The surface covered by the nanobody lay on a DUF2459 domain-containing protein from Methylococcaceae, where helices, strands and loops presented hydrophobic side chains alongside charged ones. Every structure and every effect on binding described here came from a model's prediction and assessment of the interface, not from measurement.

Target sequence: MLIRPIVFWMACFLCSGCGSSPSALYANGTEQMIIHVVDHGLHTGIVVDARTAAESISGLAFDLTEIGFIEFGWGDRAFYQAESFSLWLAIKALFFPTESVMHVAGLRHHPEHYFRRSDIERILLSKNQVVAMLGFINQSFVRDGQGDLINLGRGLYAYSRFYSATGSYHIFNNCNTWTMEAMSEADVATDSPLALTARGVMRRIRRHQKKLLSGQAEF

Starting nanobody: QVQLVESGGGLAKPGGSLRLSCVATGTISSGYVMGWYRQAPGKDRELVAEISHNGQTEYADSVKGRFTISRDDAKNAVYLQMSDLKSEDTAVYYCNIRNPRSFLFMMGYNDYWGQGTRVTVSS

Modelled complex:
């Protein structure tokens, strides 16, 4: 008889003690999520929770039981896919509008572990901000007449793919400007949206983050 | 300048095992991504397995649970342990190393390929 009340209270405490339970308002996109922006030296990538990304972007062929995160990047098609360096492809990508690709990587490891040698910015966003950003990322893919992603083959990493993308690549519309467009959709660094370099992207994000921490983001 | 030397191919019976080895020589200490591809007669070359420098792997669906890729960075080598072999696994197996390259704002990779080692699975 005395054991039944104790088990009842312990079950209630365990449910309450498992962390914050989302309310109905919380579950509808007010919860906060961390995204990562990775500086790979000359280009940037955006890392998002894999389940949230798969909810917003149909047709990504990843086993969600195997990965926790997905990285997205945008760039020149011919240079990304060339098996060896070509100075002509490099000149062409910088100075002439070229076809573009999305690079998409499934990550089994936390991005800070996987990209240990890279500079990484962590950005705390509401789920609504992440979904808005993923809406822009989703629109960067080209889809065929059946609504399927156009898979162009293996990517730069294990468990990564290239997909056909919208937009023309050149020196003034590159992977870093694309990253800043995605950031703008999440309401990040909107006062300084143009960055041509990976360092420029990271600097603008840090400035935005610093304003939020100091309360300056209000105005 | 990078040379890839495969070994360990040969004849196996269905349900048998083989271990493929590939050793890279040249100016790199280890590949960023190392892997195995295969090409059956009259077919396109296809991914079998890849392993990144941090241990992240990818397997073709047809080999998941039967094949295991591993790497030894001290030896600059990649291995494919093949178990429960099927006749559909008959192909020439190619070692691959993929290393990143960059130029200004652009990222790509260099591919290096071995000459291949033949695997035949027949009853």
């Amino acid at each position: 008889m005395l054991i039944r009340p104790i088990v009842f209270w312990m079950a209630c405490f365990l449910c309450s003690g498992c962390g914050s339970s989302p309310s109905a308002l919380y579950a509808n996109g007010t919860e906060q999520m961390i995204i990562h922006v990775v500086d790979h030296g000359l280009h940037t990538g955006i890392v998002v929770d894999a389940r949230t990304a798969a909810e917003s972007i149909s047709g990504l062929a990843f086993d969600l039981t195997e990965i926790g995160f997905i990285e997205f990047g945008w760039g020149d098609r011919a240079f990304y896919q060339a098996e060896s360096f070509s100075l002509w492809l490099a000149i062409k990508a910088l100075f002439f509008p070229t076809e573009s690709v999305m690079h998409v990587a499934g990550l089994r490891h936390h991005p800070e572990h996987y990209f240990r040698r890279s500079d990484i910015e962590r950005i705390l966003l509401s789920k609504n901000q992440v979904v808005a950003m993923l809406g822009f990322i989703n629109q960067s893919f080209v889809r065929d007449g059946q609504g399927d992603l156009i898979n162009l083959g293996r990517g730069l990493y294990a468990y990564s793919r290239f997909y056909s993308a919208t937009g023309s690549y050149h020196i003034f519309n590159n992977c870093n400007t694309w990253t800043m467009e995605a950031m703008s959709e999440a309401d990040v660094a909107t006062d300084s949206p143009l960055a041509l370099t990976a360092r420029g992207v990271m600097r603008r994000i840090r400035r935005h983050q610093k304003k939020l921490l100091s309360g300056q983001a209000e105005f | 300048q990078v040379q890839l030397v495969e070994s360990g191919g040969g004849l196996a019976k269905p349900g048998g095992s083989l271990r493929l080895s590939c050793v890279a020589t040249g100016t790199i200490s280890s590949g960023y991504v190392m892997g195995w591809y295969r090409q059956a007669p009259g077919k396109d070359r296809e991914l079998v397995a890849e392993i990144s420098h941090n241990g992240q792997t990818e397997y073709a669906d047809s080999v998941k649970g039967r094949f295991t890729i591993s790497r030894d960075d001290a030896k600059n080598a990649v291995y494919l342990q093949m178990s429960d072999l099927k006749s559909e696994d008959t192909a020439v197996y190619y070692c691959n190393i993929r290393n990143p390259r960059s130029f200004l704002f652009m990222m790509g990779y260099n591919d290096y390929w071995g000459q291949g080692t033949r695997v035949t699975v027949s009853s």

Numbering ran sequentially along each chain, with no antibody scheme. At the start, the binder's CDR3 lay across target Phe79, Phe85, Ala90 and Leu94, its CDR2 met Arg108, Tyr114 and Ala158, and several of its residues surrounded target Arg154. Each step was compared with the baseline, the best design so far. Below, mutated residues are the binder's and their contact partners are the target's.

Step 1 combined N54H, G108S and N110Q. Asn54 had rested on Tyr114, Gly108 had grazed Phe79, Tyr80 and Leu156, and Asn110 had brushed Glu83, Ser84 and Phe85. The variant came out far behind in the prediction and was dropped. It could not be placed reliably on the target, so no contacts explained the loss.

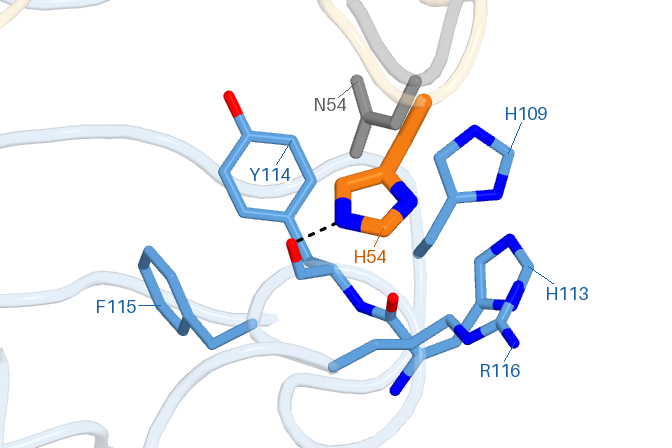
N54H near target His113, Tyr114 and Phe115, with the old side chain gray, the new one orange and target residues blue. Each close-up shows one of several predicted models, with close polar atoms joined by dashes; the text goes by what most predictions agree on, which may be fewer bonds.

Step 2 made S102V and D111T. Ser102 had lain against Leu42. Asp111 had formed a salt bridge with Arg154, but its backbone hydrogen bond to Glu83 also held two negative charges close together. This pair outperformed the baseline in silico and replaced it. Val102 stayed on Leu42, Thr111 kept the backbone bond and packed on Glu83, and binder Glu58 picked up a salt bridge to Arg154. Relief of charge repulsion and a more hydrophobic partner for the leucine were both plausible reasons.

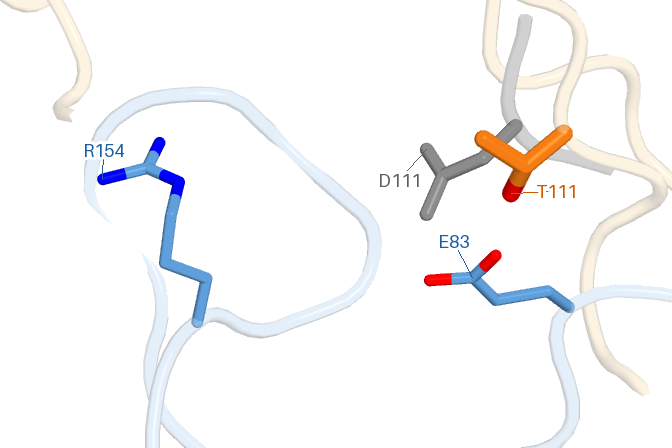
D111T with target Glu83 and Arg154.

Step 3 tried S52A, H53F and T111H. Ser52 had hydrogen-bonded to the Ala158 backbone, His53 to Arg117, and Thr111 to Glu83 through the backbone. The design underperformed badly in silico and was discarded. No trustworthy pose emerged. Alanine and phenylalanine side chains cannot form the original hydrogen bonds, which may have contributed.

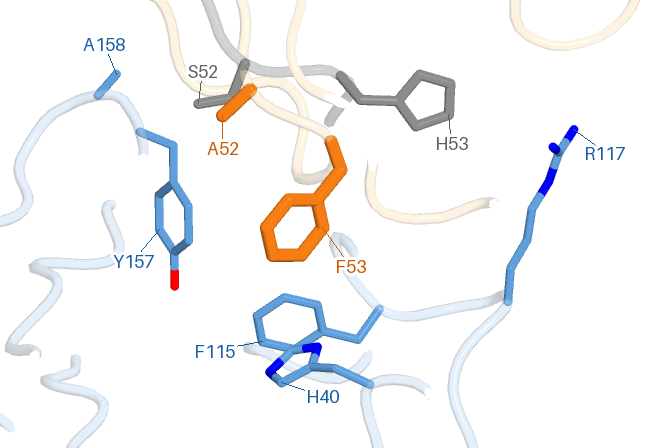
H53F and S52A near target Arg117, Tyr157 and Ala158.

In step 4 the mutations were R101Y, M107S and Y109V. Arg101 had bonded to the backbone of Phe79 and Ala82 while lying on Ser84 and Phe85. Met107 had contacted His43 and Tyr80, and Tyr109 had touched Leu156. The prediction put this variant far behind, and the baseline stood. The binder shifted, with Tyr101 now meeting His40, His43 and Tyr157, Ser107 only skimming Phe85, and Val109 finding no stable partner. Shortening two contacting side chains may have loosened the loop's seating.

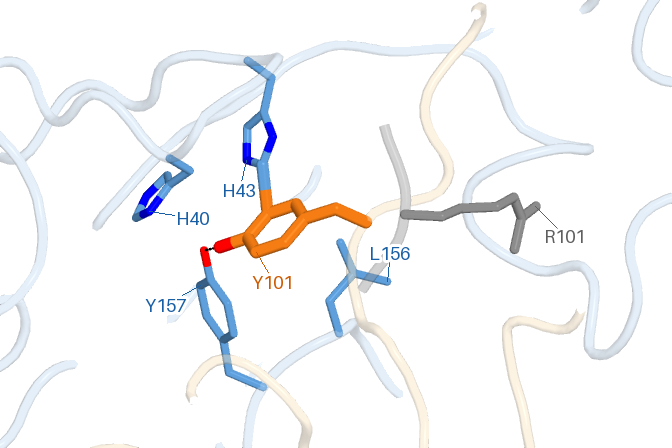
R101Y with target His40, His43, Leu156 and Tyr157, the old binder laid onto the new pose.

Step 5 paired V33T with Y109F. Val33 had lightly touched Leu156 and Tyr157, and Tyr109 had packed against Leu156. The result was about level in the prediction, and neither mutation was kept. Thr33 bonded to the Leu156 backbone, and Phe109 contacted Leu156 and Phe162. The tyrosine hydroxyl appeared dispensable, and the new contacts brought no evident gain.

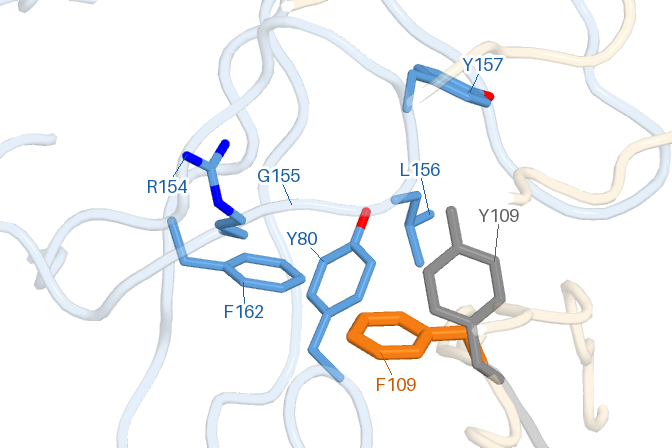
Y109F near target Leu156 and Phe162.

Step 6 introduced F103Q and M106S. Phe103 had packed on Phe79, Phe85 and Ala90, and Met106 on Phe79, Ala90, Ala93 and Leu94. The variant came out behind in the prediction and was set aside. Gln103 merely grazed Leu42 and Phe79, Ser106 had no consistent contact, and the pose moved, breaking the salt bridges from binder Glu50 and Glu58 to Arg154. Polar side chains probably suited this hydrophobic patch poorly.

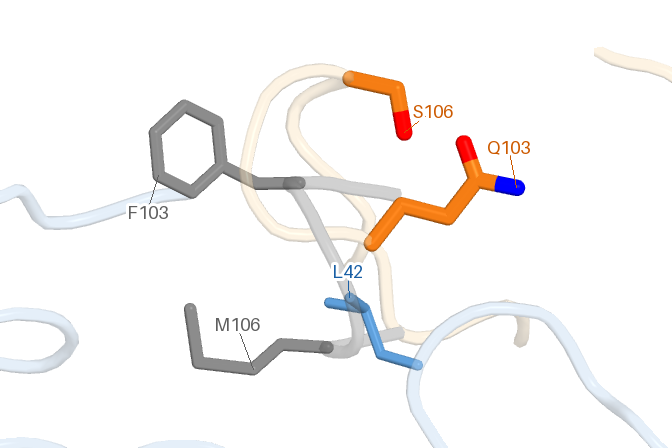
F103Q and M106S with target Leu42, the old binder laid onto the new pose.

Step 7 brought P100I, R101F and Y109R. Pro100 had lacked a steady partner, Arg101 had held the backbone of Phe79 and Ala82, and Tyr109 had rested on Leu156. Together they came out ahead in the prediction and became the baseline. Ile100 packed on Leu156, and Phe101 on Phe79 and Phe85. Arg109 kept the Leu156 contact, formed a salt bridge with Glu83 and hydrogen-bonded to the backbone of Gln81, Ala82, Ser84 and Arg154. The exchange seemed to put a ring against aromatics and a positive charge beside an acid, though no mutation could be credited alone.

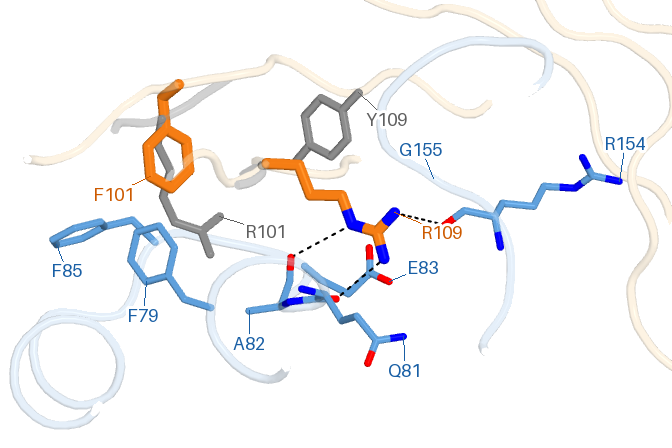
Y109R and R101F with target Phe79, Gln81, Ala82, Glu83 and Phe85.

Step 8 tested N54W, R98N and M107Y. Asn54 had packed on Tyr114 and bonded to its backbone, Arg98 had bonded to the backbone of Gly155 and Leu156, and Met107 had sat among His40, His43, Tyr80 and Leu156. In silico the variant underperformed by a wide margin and was rejected. Trp54 touched Tyr114, Phe115 and Tyr157 without the hydrogen bond, Asn98 lost steady contact, and Tyr107 retained only His43 and Tyr80. Binder Ser52 also let go of Ala158. The lost backbone bonds probably outweighed any added aromatic packing.

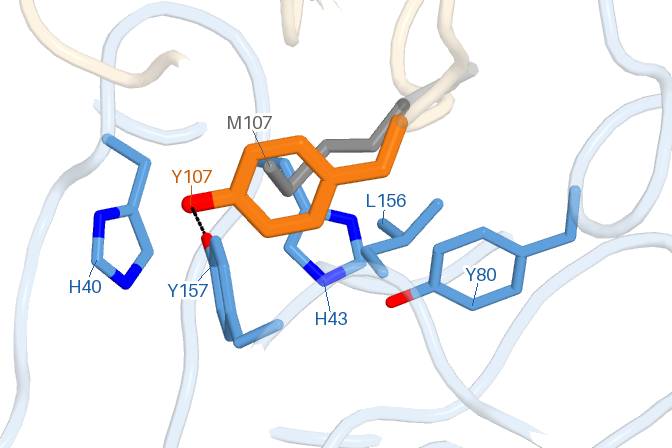
M107Y with target His40, His43, Tyr80 and Leu156.

Step 9 comprised S52I, V102S and M107Q. Ser52 had bonded to the Ala158 backbone, Val102 had covered Gly41 and Leu42, and Met107 had lain by His40, His43, Tyr80 and Leu156. The variant fell far behind in the prediction and went no further. Its placement was too uncertain to interpret, although losing a hydroxyl and making two packing residues polar could each have hurt.

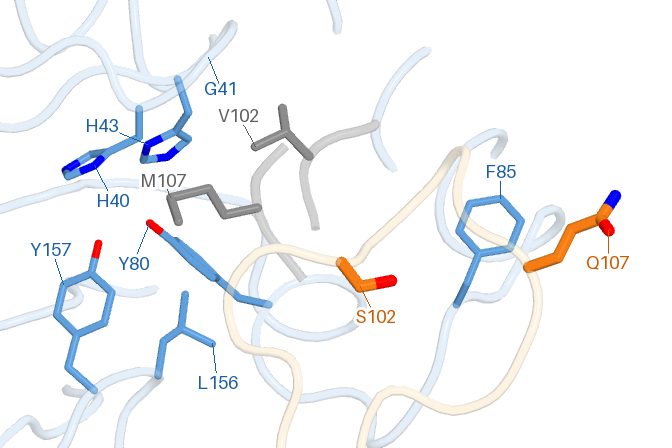
M107Q and V102S near target His40, Gly41, His43 and Tyr80, the variant laid onto the earlier design's pose.

Step 10 made S30D, G31N and M106L. Ser30 and Gly31 had made no lasting contact, while Met106 had packed on Phe79, Ala90, Ala93, Leu94 and Tyr169. The design outperformed the baseline in silico, and all three mutations were carried forward. Asp30 formed a salt bridge with Arg117, Asn31 brushed Tyr157, and Leu106 kept the methionine's partners. The new charge pair or the less flexible leucine may have supplied the gain.

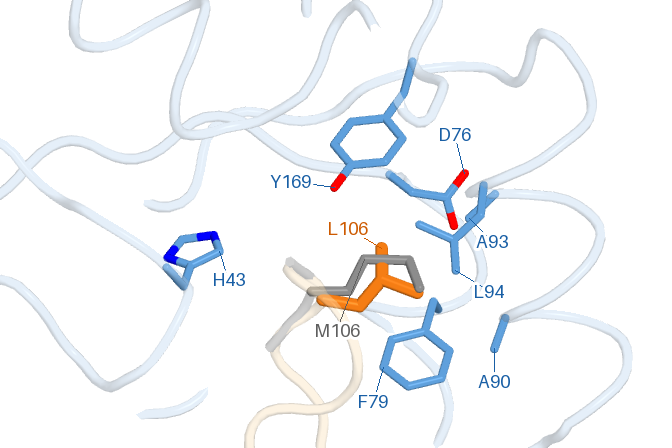
M106L with target Phe79, Ala90, Ala93, Leu94 and Tyr169.

Step 11 applied T57D and V102A. Thr57 had hydrogen-bonded to Arg108, and Val102 had packed on Gly41 and Leu42. The prediction placed the pair behind, leaving the baseline unchanged. Asp57 made a salt bridge with Arg108, but Ala102 reached only Leu42. Binder Asp30 also lost Arg117, and binder Asn54 its bond to Tyr114. The added charge pair apparently did not repay these losses.

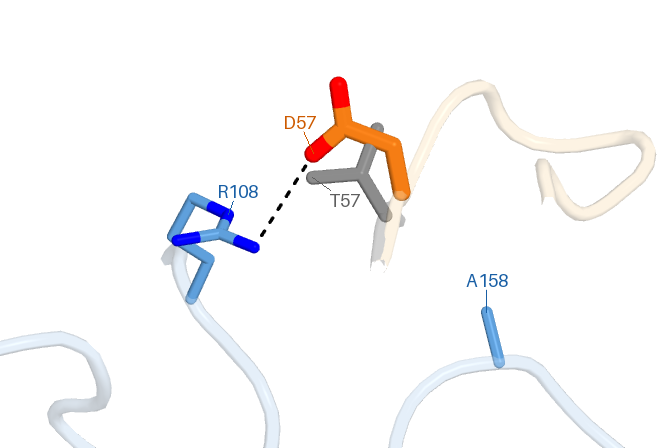
T57D with target Arg108 and Ala158.

Step 12 joined S52Y, N54L and L106F. Ser52 and Asn54 had bonded to the backbone of Ala158 and Tyr114, respectively, and Leu106 had occupied the patch around Phe79 and Leu94. This variant heavily underperformed in silico and was not kept. Tyr52 packed on Tyr157 and Ala158, and Leu54 on Tyr114, both without the hydrogen bonds. Phe106 kept the leucine's partners and added Asp76. Trading polar anchors for bulk was a likely cause, though crowding by the ring could not be excluded.

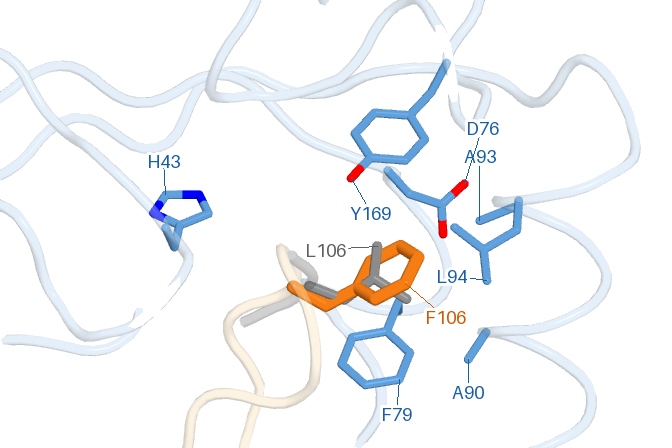
L106F with target Asp76, Phe79, Ala93, Leu94 and Tyr169.

Step 13 involved H53S, F105G and M107K. His53 had only grazed Arg117. Phe105 had packed on Leu42 and Thr197, with a backbone bond to Tyr169, and Met107 had contacted His40, His43, Tyr80 and Leu156. The variant roughly tied in the prediction, so the baseline remained. Ser53 had no steady partner, Gly105 bonded through its backbone to His43, and Lys107 preserved the methionine's packing while hydrogen-bonding to Tyr157. Lysine's long, flexible chain probably stood in for methionine.

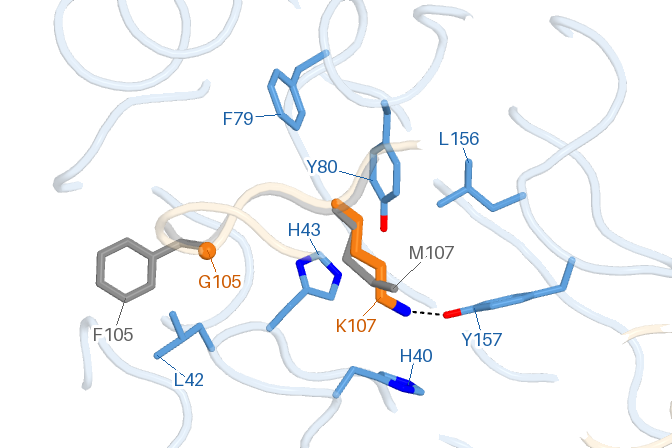
M107K and F105G with target His40, Leu42, His43, Tyr80 and Tyr157.

Step 14 combined S29Y, R98K and F105G. Ser29 had made no stable contact, Arg98 had bonded to the Leu156 backbone, and Phe105 had lain on Leu42 and Thr197. In silico the design performed about as well as the baseline and was not adopted. Tyr29 found no partner, Lys98 kept the bond, and Gly105 again bonded to His43. With step 13, this suggested that the ring at binder position 105 was not essential.

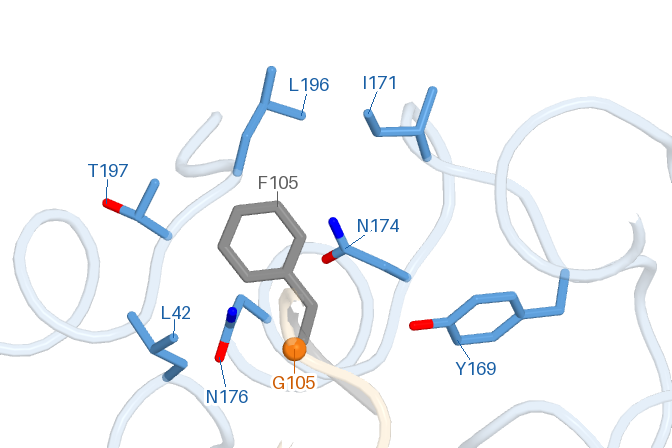
F105G near target Leu42, Tyr169 and Thr197.

The best design was that of step 10, carrying S30D, G31N, P100I, R101F, S102V, M106L, Y109R and D111T. It came out far ahead of the start in the prediction, with a confidently modelled interface.

Final nanobody: QVQLVESGGGLAKPGGSLRLSCVATGTISDNYVMGWYRQAPGKDRELVAEISHNGQTEYADSVKGRFTISRDDAKNAVYLQMSDLKSEDTAVYYCNIRNIFVFLFLMGRNTYWGQGTRVTVSS

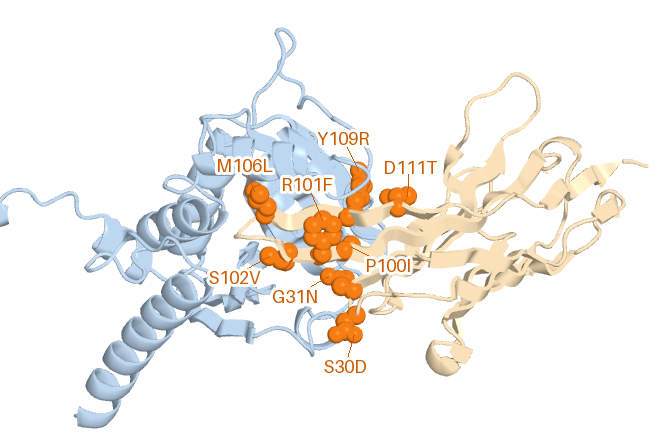
The whole final complex, with the target pale blue, the binder pale orange and side chains that differ from the start as orange spheres.

Against this target, the predictions favored a hydrophobic CDR3. Binder Phe101, Phe103 and Leu106 covered the patch formed by target Phe79, Phe85, Ala90, Ala93 and Leu94, while binder Ile100 met target Leu156 and binder Val102 met target Leu42. Binder position 107 appeared to need a long, flexible chain such as methionine or lysine, whereas 105 tolerated glycine.

Around that patch, the predictions favored complementary charges: binder Arg109 and neutral Thr111 at target Glu83, binder Asp30 at target Arg117, and binder Glu58 at target Arg154 and Arg161. They also favored hydrogen bonds to the target backbone from binder Ser52, Asn54 and a long basic residue at 98. The changes to avoid were replacing Ser52 or Asn54, shrinking residue 102 and making 103 and 106 polar. Because mutations always came in groups, these preferences remained inferences about predicted binding.